# An antibody Fv against glycine cleavage system H protein

The starting design is an antibody Fv that sits with both chains against its target, the glycine cleavage system H protein from Spirochaetota.

Target: MGSLHFSRDHAWVRIEGSRAVVGISEFARSELGEVSYVELPPAGRRVARGEVVCSIDSLKSASDIYAPLSGTVAEANSRLAGEAGCALVNDDPQGEGWLFALDLEDPSELGELLDPEGYRRYLEEG

Starting design: VH: QVQLVQSGAEVKKPGASVKVSCKAFGYTFTDGYIHWVRQAPGQGLEWVGWIKPKDGKTRYAQKFQGRVTMTRDTSISTAYMELSRLRSDDTAVYYCARQKGIMQPYFDSWGQGTMVTVSS VL: DIQMTQSPSSVSASVGDRVTIACQASQYVSAALNWYQQRPGKAPQLLIYKASRLQSGVPSRFSGSGSGTDFTLTINSLQPEDFATYYCQQAFHKPTTFGGGTKLEIK

In silico complex, binder last:
Amino acid sequence: MGSLHFSRDHAWVRIEGSRAVVGISEFARSELGEVSYVELPPAGRRVARGEVVCSIDSLKSASDIYAPLSGTVAEANSRLAGEAGCALVNDDPQGEGWLFALDLEDPSELGELLDPEGYRRYLEEG
Amino acid sequence: QVQLVQSGAEVKKPGASVKVSCKAFGYTFTDGYIHWVRQAPGQGLEWVGWIKPKDGKTRYAQKFQGRVTMTRDTSISTAYMELSRLRSDDTAVYYCARQKGIMQPYFDSWGQGTMVTVSS
Amino acid sequence: DIQMTQSPSSVSASVGDRVTIACQASQYVSAALNWYQQRPGKAPQLLIYKASRLQSGVPSRFSGSGSGTDFTLTINSLQPEDFATYYCQQAFHKPTTFGGGTKLEIK
């Protein structure tokens, strides 16, 4: 499995061929507190990098989730709609709690994302 | 209703220090960040730094490193900015501003500002 | 540090006019661009965040657009209370930086 990449908007990305799996970072999940609702994007929607794709509600606030890369939504995590829904995001945000997958429009955009060490430094700078 | 209330205007001589306060109302003070932004007369906005009230962590713009100290007292929901070795070009209105959380990188509430005048 | 260039530096317009203010970043900032209004003698107030999202309580005559390096703030039907200075701010790179401001004067 490839390493995760991170956006400055606190999304993680795992590359699987021409497809990117996206969720929120462990840091972002911790800062939001308990997630109570996730509004997921429909398959087939084209998004540009930096565009709002979906939203997450927590006890503290509602937060927009921004596309880390440009592409077309291939699928959303259907398990988040079920009874165990937000528990996946709360308990395993960088694994089972993934939000959606993109068919990438421009793979060169990956160069703008941070590797794990770069993300750690970014969080430390504030 | 979120509100940030700052201490009153200060007049200082060069070489002195000033400490400005910012008291928070209407939200949990330990959530988010308090930023300090200054504005010299007739000029634009200049970021000075931030403090995270929950743990007291700070970051300062490089221009102010070594001269600015940001602190807070969570028991009275108050943030402070102290600027030392004042110069005439430190004359400005100093604002505190709230960033609600890490996912909201913008300043959604501002104090009324504190005029700091540095003159011989 | 990321330089934010606003244009024009000042503009005069009449009530009812459509006014557009530009902001250009020296490097890519995605959509992490905020707009603030500062009325004379007052603190800045958030108008728009993430390039195009209206802050609660802001009239719908204000709108924002752009991504990457080029951004605009538009006022579709200028009102007398819109006399103010407008600042953009990038929040993508550290440290955050502001544009030089655009002063809007009502004829």
């Amino acid at each position: 499995m490839g390493s995760l990449h991170f956006s400055r908007d606190h999304a993680w990305v795992r590359i699987e061929g021409s497809r990117a799996v996206v969720g929120i970072s462990e840091f972002a999940r911790s800062e939001l507190g308990e997630v109570s609702y996730v509004e997921l994007p429909p398959a087939g929607r084209r998004v540009a990098r930096g565009e709002v794709v979906c939203s997450i509600d927590s006890l503290k606030s509602a937060s927009d989730i921004y596309a880390p890369l440009s592409g077309t939504v291939a699928e959303a995590n259907s398990r988040l709609a079920g009874e165990a829904g937000c528990a996946l995001v709360n308990d395993d945000p960088q694994g089972e709690g993934w939000l959606f997958a993109l068919d990438l429009e421009d793979p060169s955009e990956l160069g703008e994302l941070l590797d794990p060490e770069g993300y750690r430094r970014y969080l430390e700078e504030g | 209703q979120v509100q940030l209330v700052q201490s009153g205007a200060e007049v200082k001589k060069p070489g002195a220090s000033v400490k400005v306060s910012c008291k928070a109302f209407g939200y949990t003070f330990t959530d988010g960040y308090i930023h300090w932004v200054r504005q010299a007369p007739g000029q634009g906005l200049e970021w000075v730094g931030w403090i995270k009230p929950k743990d007291g962590k700070t970051r300062y713009a490089q221009k102010f490193q070594g001269r600015v100290t940001m602190t807070r007292d969570t028991s009275i929901s108050t943030a402070y900015m102290e600027l030392s070795r004042l110069r005439s070009d430190d004359t400005a209105v100093y604002y505190c501003a709230r960033q609600k959380g890490i996912m909201q990188p913008y300043f959604d509430s501002w104090g009324q500002g504190t005029m700091v005048t540095v003159s011989s | 540090d990321i330089q934010m260039t606003q244009s024009p530096s000042s503009v005069s317009a009449s009530v009812g006019d459509r006014v557009t203010i530009a902001c250009q970043a020296s490097q890519y900032v995605s959509a992490a661009l905020n707009w603030y209004q500062q009325r004379p003698g007052k603190a800045p107030q958030l108008l728009i965040y993430k390039a195009s999202r209206l802050q609660s309580g802001v009239p719908s005559r204000f709108s924002g657009s752009g991504s990457g390096t080029d951004f605009t703030l538009t006022i579709n039907s200028l009102q007398p209370e819109d006399f103010a200075t407008y600042y953009c701010q990038q929040a993508f790179h550290k440290p955050t930086t502001f544009g030089g401001g655009t002063k809007l004067e009502i004829k």

Binder residues carry H: (heavy) or L: (light), target residues have no prefix, and numbering runs sequentially along each chain. All structures and binding outcomes here are computed predictions, not measurements.

H:Ile102 and H:Met103 rest on the surface around His10, while H:Trp50, H:Arg59 and L:Lys94 meet the target's C-terminal end. Salt bridges join H:Lys52 to Glu31, L:Lys50 to Asp9 and L:Arg53 to Asp64. Each mutant is compared with the baseline, the best design so far.

## H:tryptophan 50 to glutamine

Problem: How does changing tryptophan 50 to glutamine in CDR-H2 affect the design?

Solution: The mutant ranks far worse. H:Trp50 lies against Gly126, whereas the flexible, polar glutamine leaves the complex without a reliable predicted arrangement.

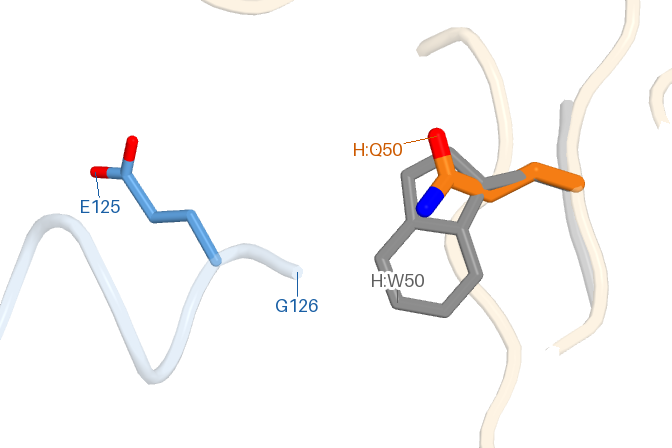
H:tryptophan 50 to glutamine, with the old side chain gray, the new one orange, and target residues Glu125 and Gly126 blue. Here and below, any dashes link polar atoms that lie close in one sampled model; only those that persist from model to model count as bonds in the text.

## H:tryptophan 50 to serine

Problem: What about tryptophan 50 to serine?

Solution: This change is predicted to be neutral, and the baseline stays. Serine makes no stable target contact, so the ring's contact with Gly126 appears dispensable here. Its loss alone cannot explain the glutamine result.

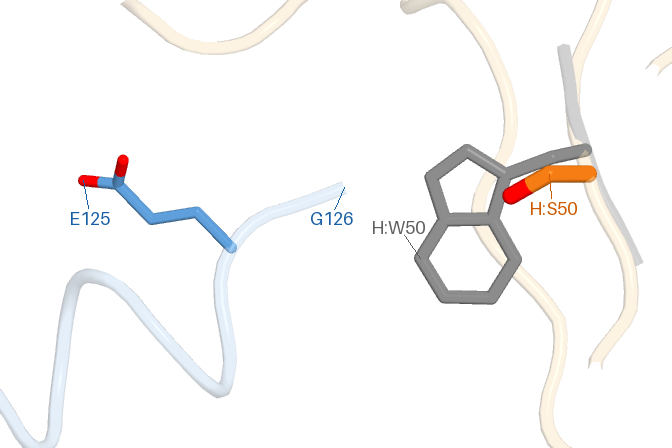
H:tryptophan 50 to serine, near Glu125 and Gly126.

## L:alanine 32 to serine

Problem: What follows from changing alanine 32 to serine in CDR-L1?

Solution: The mutant ranks better and becomes the baseline. Alanine has no lasting contact, while serine grazes Asp9. A small hydroxyl may suit this acidic neighbor, though the contact is tenuous.

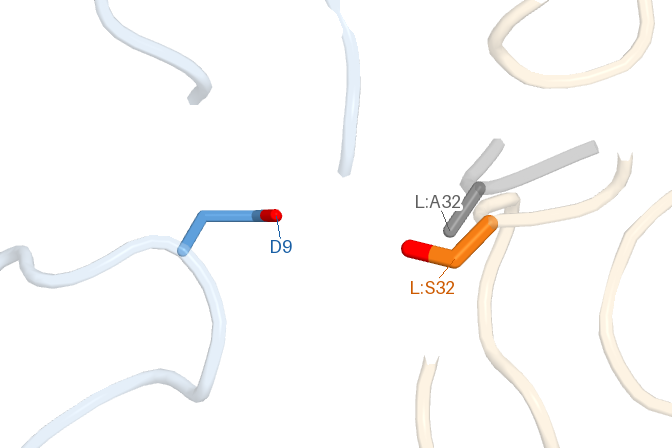
L:alanine 32 to serine, beside Asp9.

## H:glutamine 99 to arginine

Problem: How does glutamine 99 to arginine in CDR-H3 fare?

Solution: It is predicted to be beneficial and is carried forward. Glutamine has no consistent target partner, but the longer arginine hydrogen-bonds to the Gly126 backbone.

The binder also shifts. H:Ile102 reaches Gly126, H:Met103 meets Ala28, and L:Tyr28 bonds to the Arg49 backbone. Meanwhile H:Arg59 leaves Gly126, and H:Met103 and H:Gln104 release Ser63. The gain may reflect this rearrangement as well as arginine's own bond.

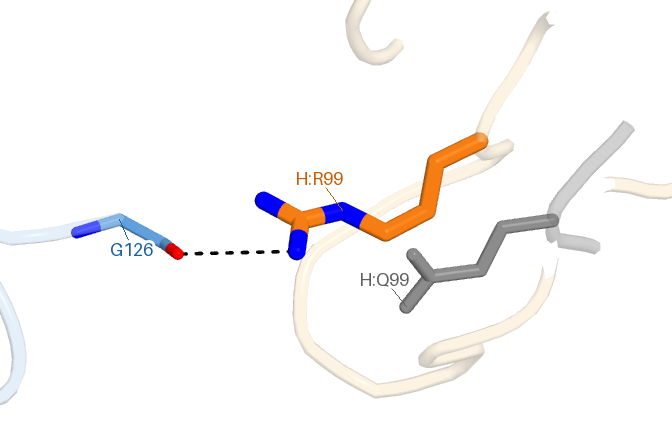
H:glutamine 99 to arginine, with Gly126.

## H:arginine 99 to tyrosine

Problem: What does arginine 99 to tyrosine do at the same site?

Solution: It ranks better, giving a baseline with H:Tyr99 and L:Ser32. Tyrosine gives up the hydrogen bond and only brushes Gly126, so the contacts do not explain the gain. Its ring might help support the loop.

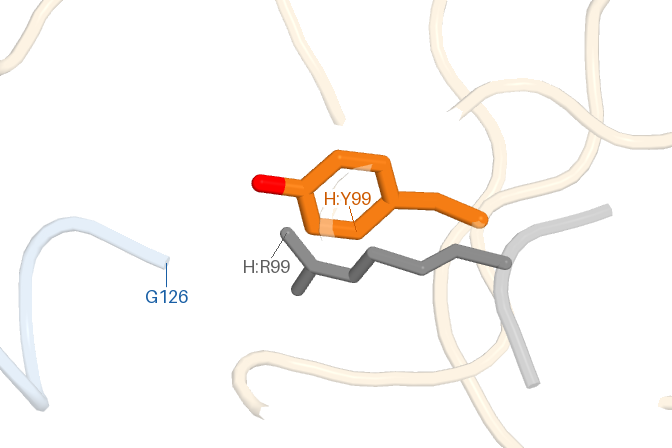
H:arginine 99 to tyrosine, near Gly126.

## L:phenylalanine 92 to arginine

Problem: In CDR-L3, what is the effect of phenylalanine 92 to arginine?

Solution: The change is predicted to be strongly deleterious. L:Phe92 lies against Arg8 and Asp9, and its backbone hydrogen-bonds to Tyr122. The mutant cannot be placed with confidence, perhaps because it trades a flat packing surface for a positive charge beside Arg8.

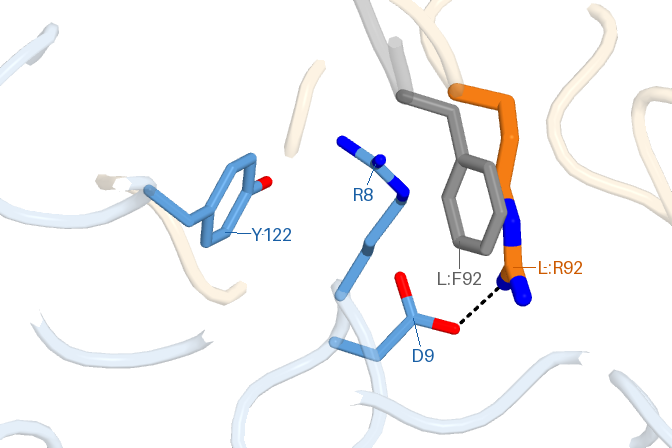
L:phenylalanine 92 to arginine, with Arg8, Asp9 and Tyr122.

## L:serine 30 to lysine

Problem: Where does serine 30 to lysine in CDR-L1 rank?

Solution: It ranks far worse. L:Ser30 hydrogen-bonds to Asp9, and with lysine no dependable binding mode emerges. Despite a charge that complements aspartate, lysine may be too long for the space.

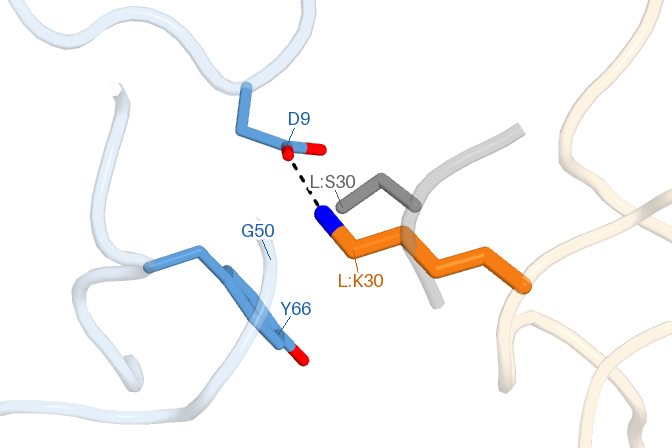
L:serine 30 to lysine, among Asp9, Gly50 and Tyr66.

## L:serine 30 to threonine

Problem: How does serine 30 to threonine compare with the baseline?

Solution: This mutant also ranks far worse. Threonine retains a hydroxyl that could bond to Asp9, yet the binder's placement becomes uncertain. Even one extra methyl group may crowd the site or misdirect that hydroxyl.

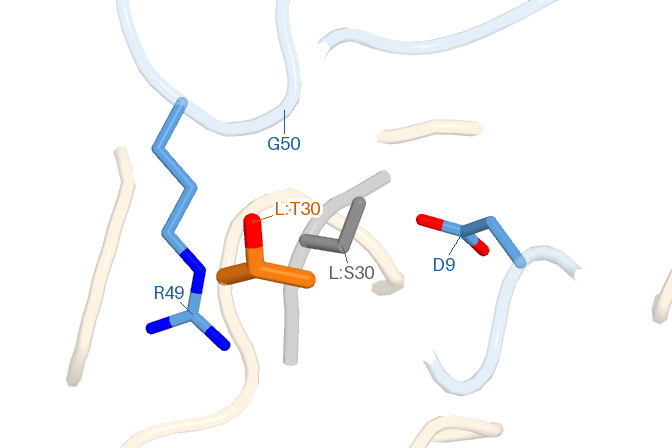
L:serine 30 to threonine, with Asp9, Arg49 and Gly50.

## L:histidine 93 to aspartate

Problem: What comes of histidine 93 to aspartate in CDR-L3?

Solution: A strongly deleterious effect is predicted. Aspartate keeps histidine's packing against Arg8 and adds a salt bridge to it. However, L:Tyr28 loses its bond to the Arg49 backbone, and L:Phe92 leaves Asp9. Those losses may outweigh the new charge pair.

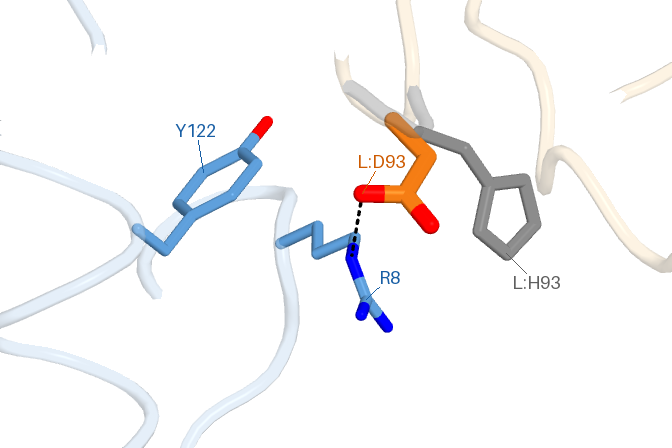
L:histidine 93 to aspartate, near Arg8 and Tyr122.

## H:arginine 59 to alanine

Problem: How does the design respond to arginine 59 to alanine in CDR-H2?

Solution: It ranks much worse. Arginine hydrogen-bonds to the Glu124 backbone, while alanine merely skims Glu124, Glu125 and Gly126. H:Ile102 loses its packing with Gly126, L:Lys94 loses its bond there, and H:Met103 leaves Glu31.

New contacts from H:Trp47 to Gly126, H:Lys52 to Glu31 and the H:Ile102 backbone to His10 do not compensate. Arginine's reach probably helps anchor the target's C-terminal end.

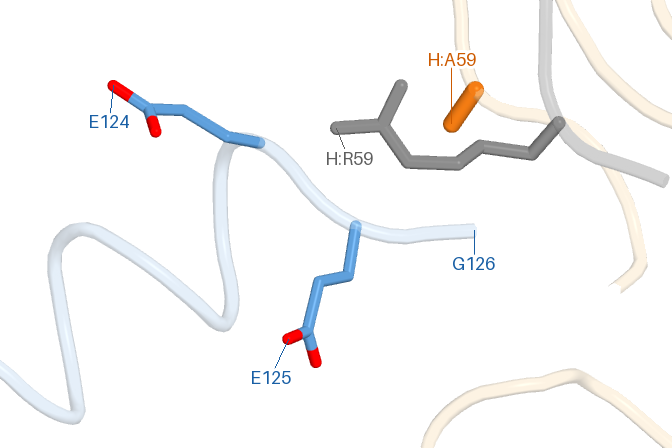
H:arginine 59 to alanine, with Glu124, Glu125 and Gly126.

## L:histidine 93 to tyrosine

Problem: What is predicted for histidine 93 to tyrosine in CDR-L3?

Solution: The mutant ranks far worse. Both rings rest against Arg8, and H:Ile102 gains contact with His10, so the contacts leave the drop unexplained.

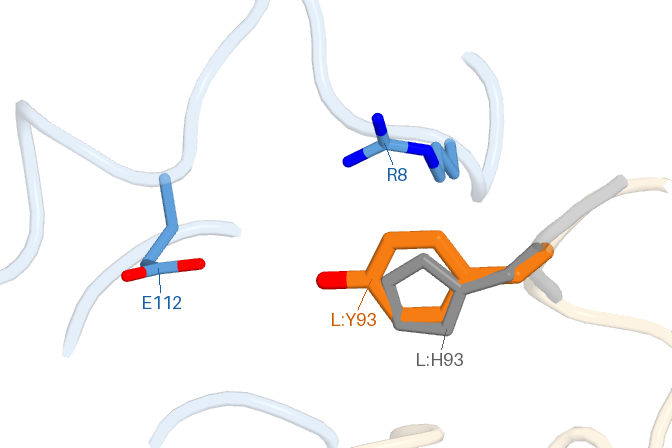
L:histidine 93 to tyrosine, with Arg8 and Glu112.

## L:serine 30 to aspartate

Problem: Back in CDR-L1, how does serine 30 to aspartate fare?

Solution: It is predicted to be highly deleterious, and no trustworthy structure results. A carboxylate replaces the hydroxyl that bonds to Asp9 and would probably repel that residue. As with lysine and threonine, added bulk may also matter.

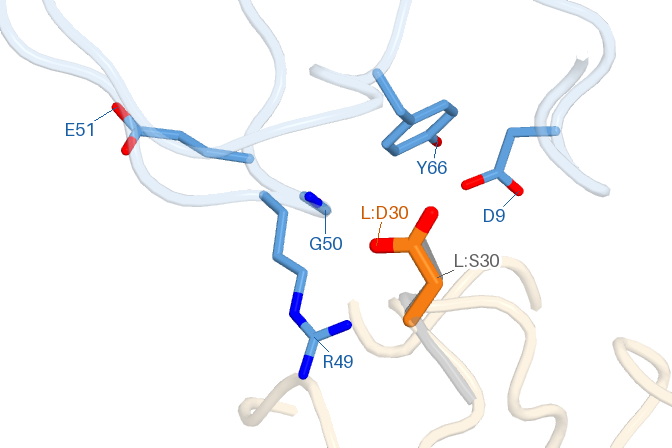
L:serine 30 to aspartate, overlaid on the baseline's pose near Asp9, Arg49, Gly50, Glu51 and Tyr66.

## L:lysine 94 to alanine

Problem: What happens with lysine 94 to alanine in CDR-L3?

Solution: This one ranks far worse. Lysine lies along Tyr122 and Glu125 and hydrogen-bonds to the Gly126 backbone. Alanine yields no convincing arrangement, plausibly because it lacks both the reach and the donor group.

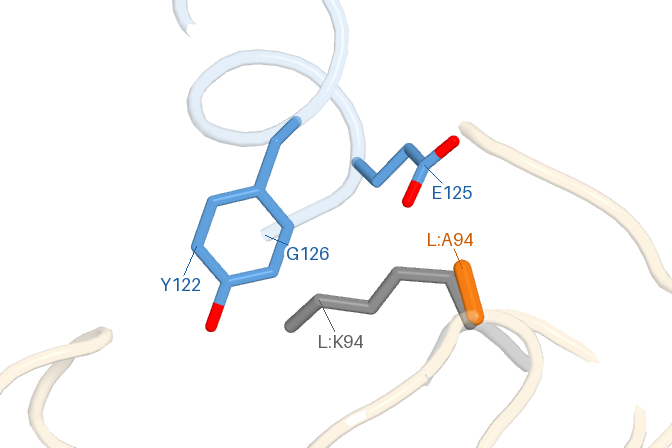
L:lysine 94 to alanine, beside Tyr122, Glu125 and Gly126.

## L:lysine 94 to asparagine

Problem: And lysine 94 to asparagine?

Solution: The prediction is again strongly deleterious. Asparagine touches Tyr122, Glu125 and Gly126, but bonds to the backbone of Tyr122 instead of Gly126. H:Ile102 trades Gly126 for His10, H:Met103 leaves Glu31, and H:Arg59 gains contact with Glu125. A shorter, uncharged donor seems unable to stand in for lysine.

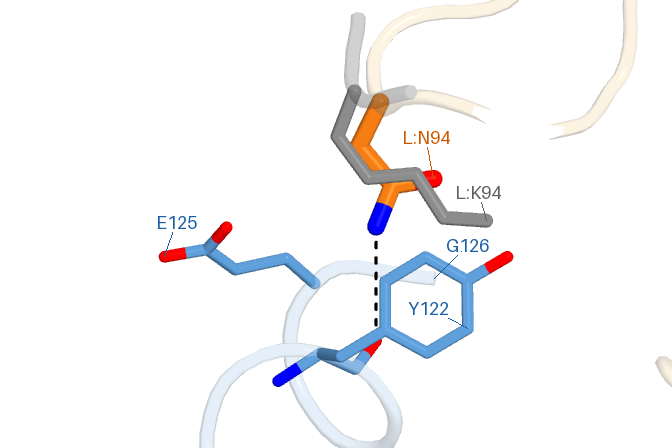
L:lysine 94 to asparagine, with Tyr122, Glu125 and Gly126.

## H:tyrosine 99 to isoleucine

Problem: What does tyrosine 99 to isoleucine do in CDR-H3?

Solution: The mutant ranks far worse. Tyrosine's light touch on Gly126 disappears. H:Ile102 moves from Phe27 and Gly126 to Glu31 and Leu32, H:Met103 loses Glu31, and H:Arg59 adds packing with Glu124. This suggests that H:Tyr99 acts mainly by positioning the loop.

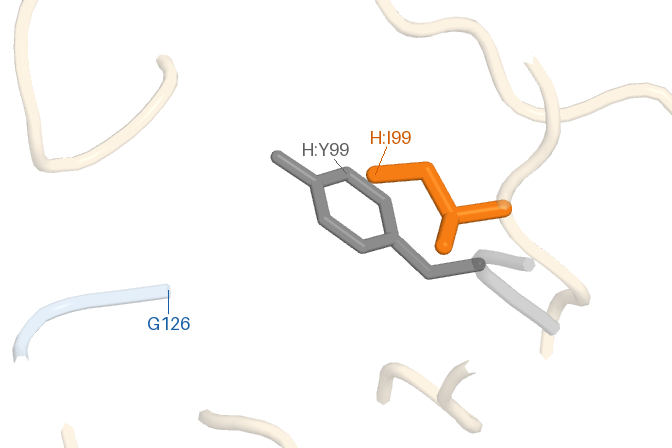
H:tyrosine 99 to isoleucine, near Gly126.

## The final design

The best design combines L:alanine 32 to serine with H:glutamine 99 to tyrosine. It ranks far better than the start, with a confidently predicted interface.

Final design: VH: QVQLVQSGAEVKKPGASVKVSCKAFGYTFTDGYIHWVRQAPGQGLEWVGWIKPKDGKTRYAQKFQGRVTMTRDTSISTAYMELSRLRSDDTAVYYCARYKGIMQPYFDSWGQGTMVTVSS VL: DIQMTQSPSSVSASVGDRVTIACQASQYVSASLNWYQQRPGKAPQLLIYKASRLQSGVPSRFSGSGSGTDFTLTINSLQPEDFATYYCQQAFHKPTTFGGGTKLEIK

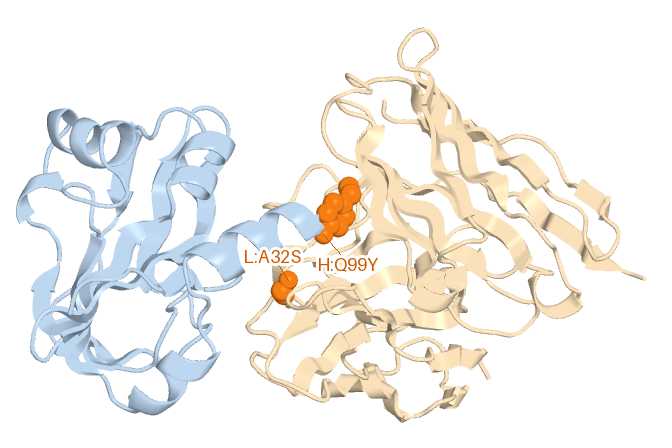
The whole final complex, with the target pale blue, the binder pale orange and the side chains that differ from the start as orange spheres.

## What this target wants

At the target's C-terminal end, the predictions favor long, positive donors that reach the backbone: H:Arg59 for Glu124 and L:Lys94 for Gly126. H:Trp50 also contacts this end, although serine is tolerated there in the starting design. Aromatic H:Tyr99 is preferred, possibly because it positions hydrophobic H:Ile102 and H:Met103 against Phe27 and its neighbors.

Around Arg8 and Asp9, the predictions favor small hydroxyl side chains at L:Ser30 and L:Ser32, together with the rings of L:Phe92 and L:His93. L:Lys50 and L:Arg53 supply salt bridges to Asp9 and Asp64, though no mutant tests them.

They argue against enlarging L:Ser30, putting a positive charge in place of L:Phe92, and shortening H:Arg59 or L:Lys94. They also disfavor aspartate or tyrosine for L:His93, glutamine for H:Trp50, and isoleucine for H:Tyr99.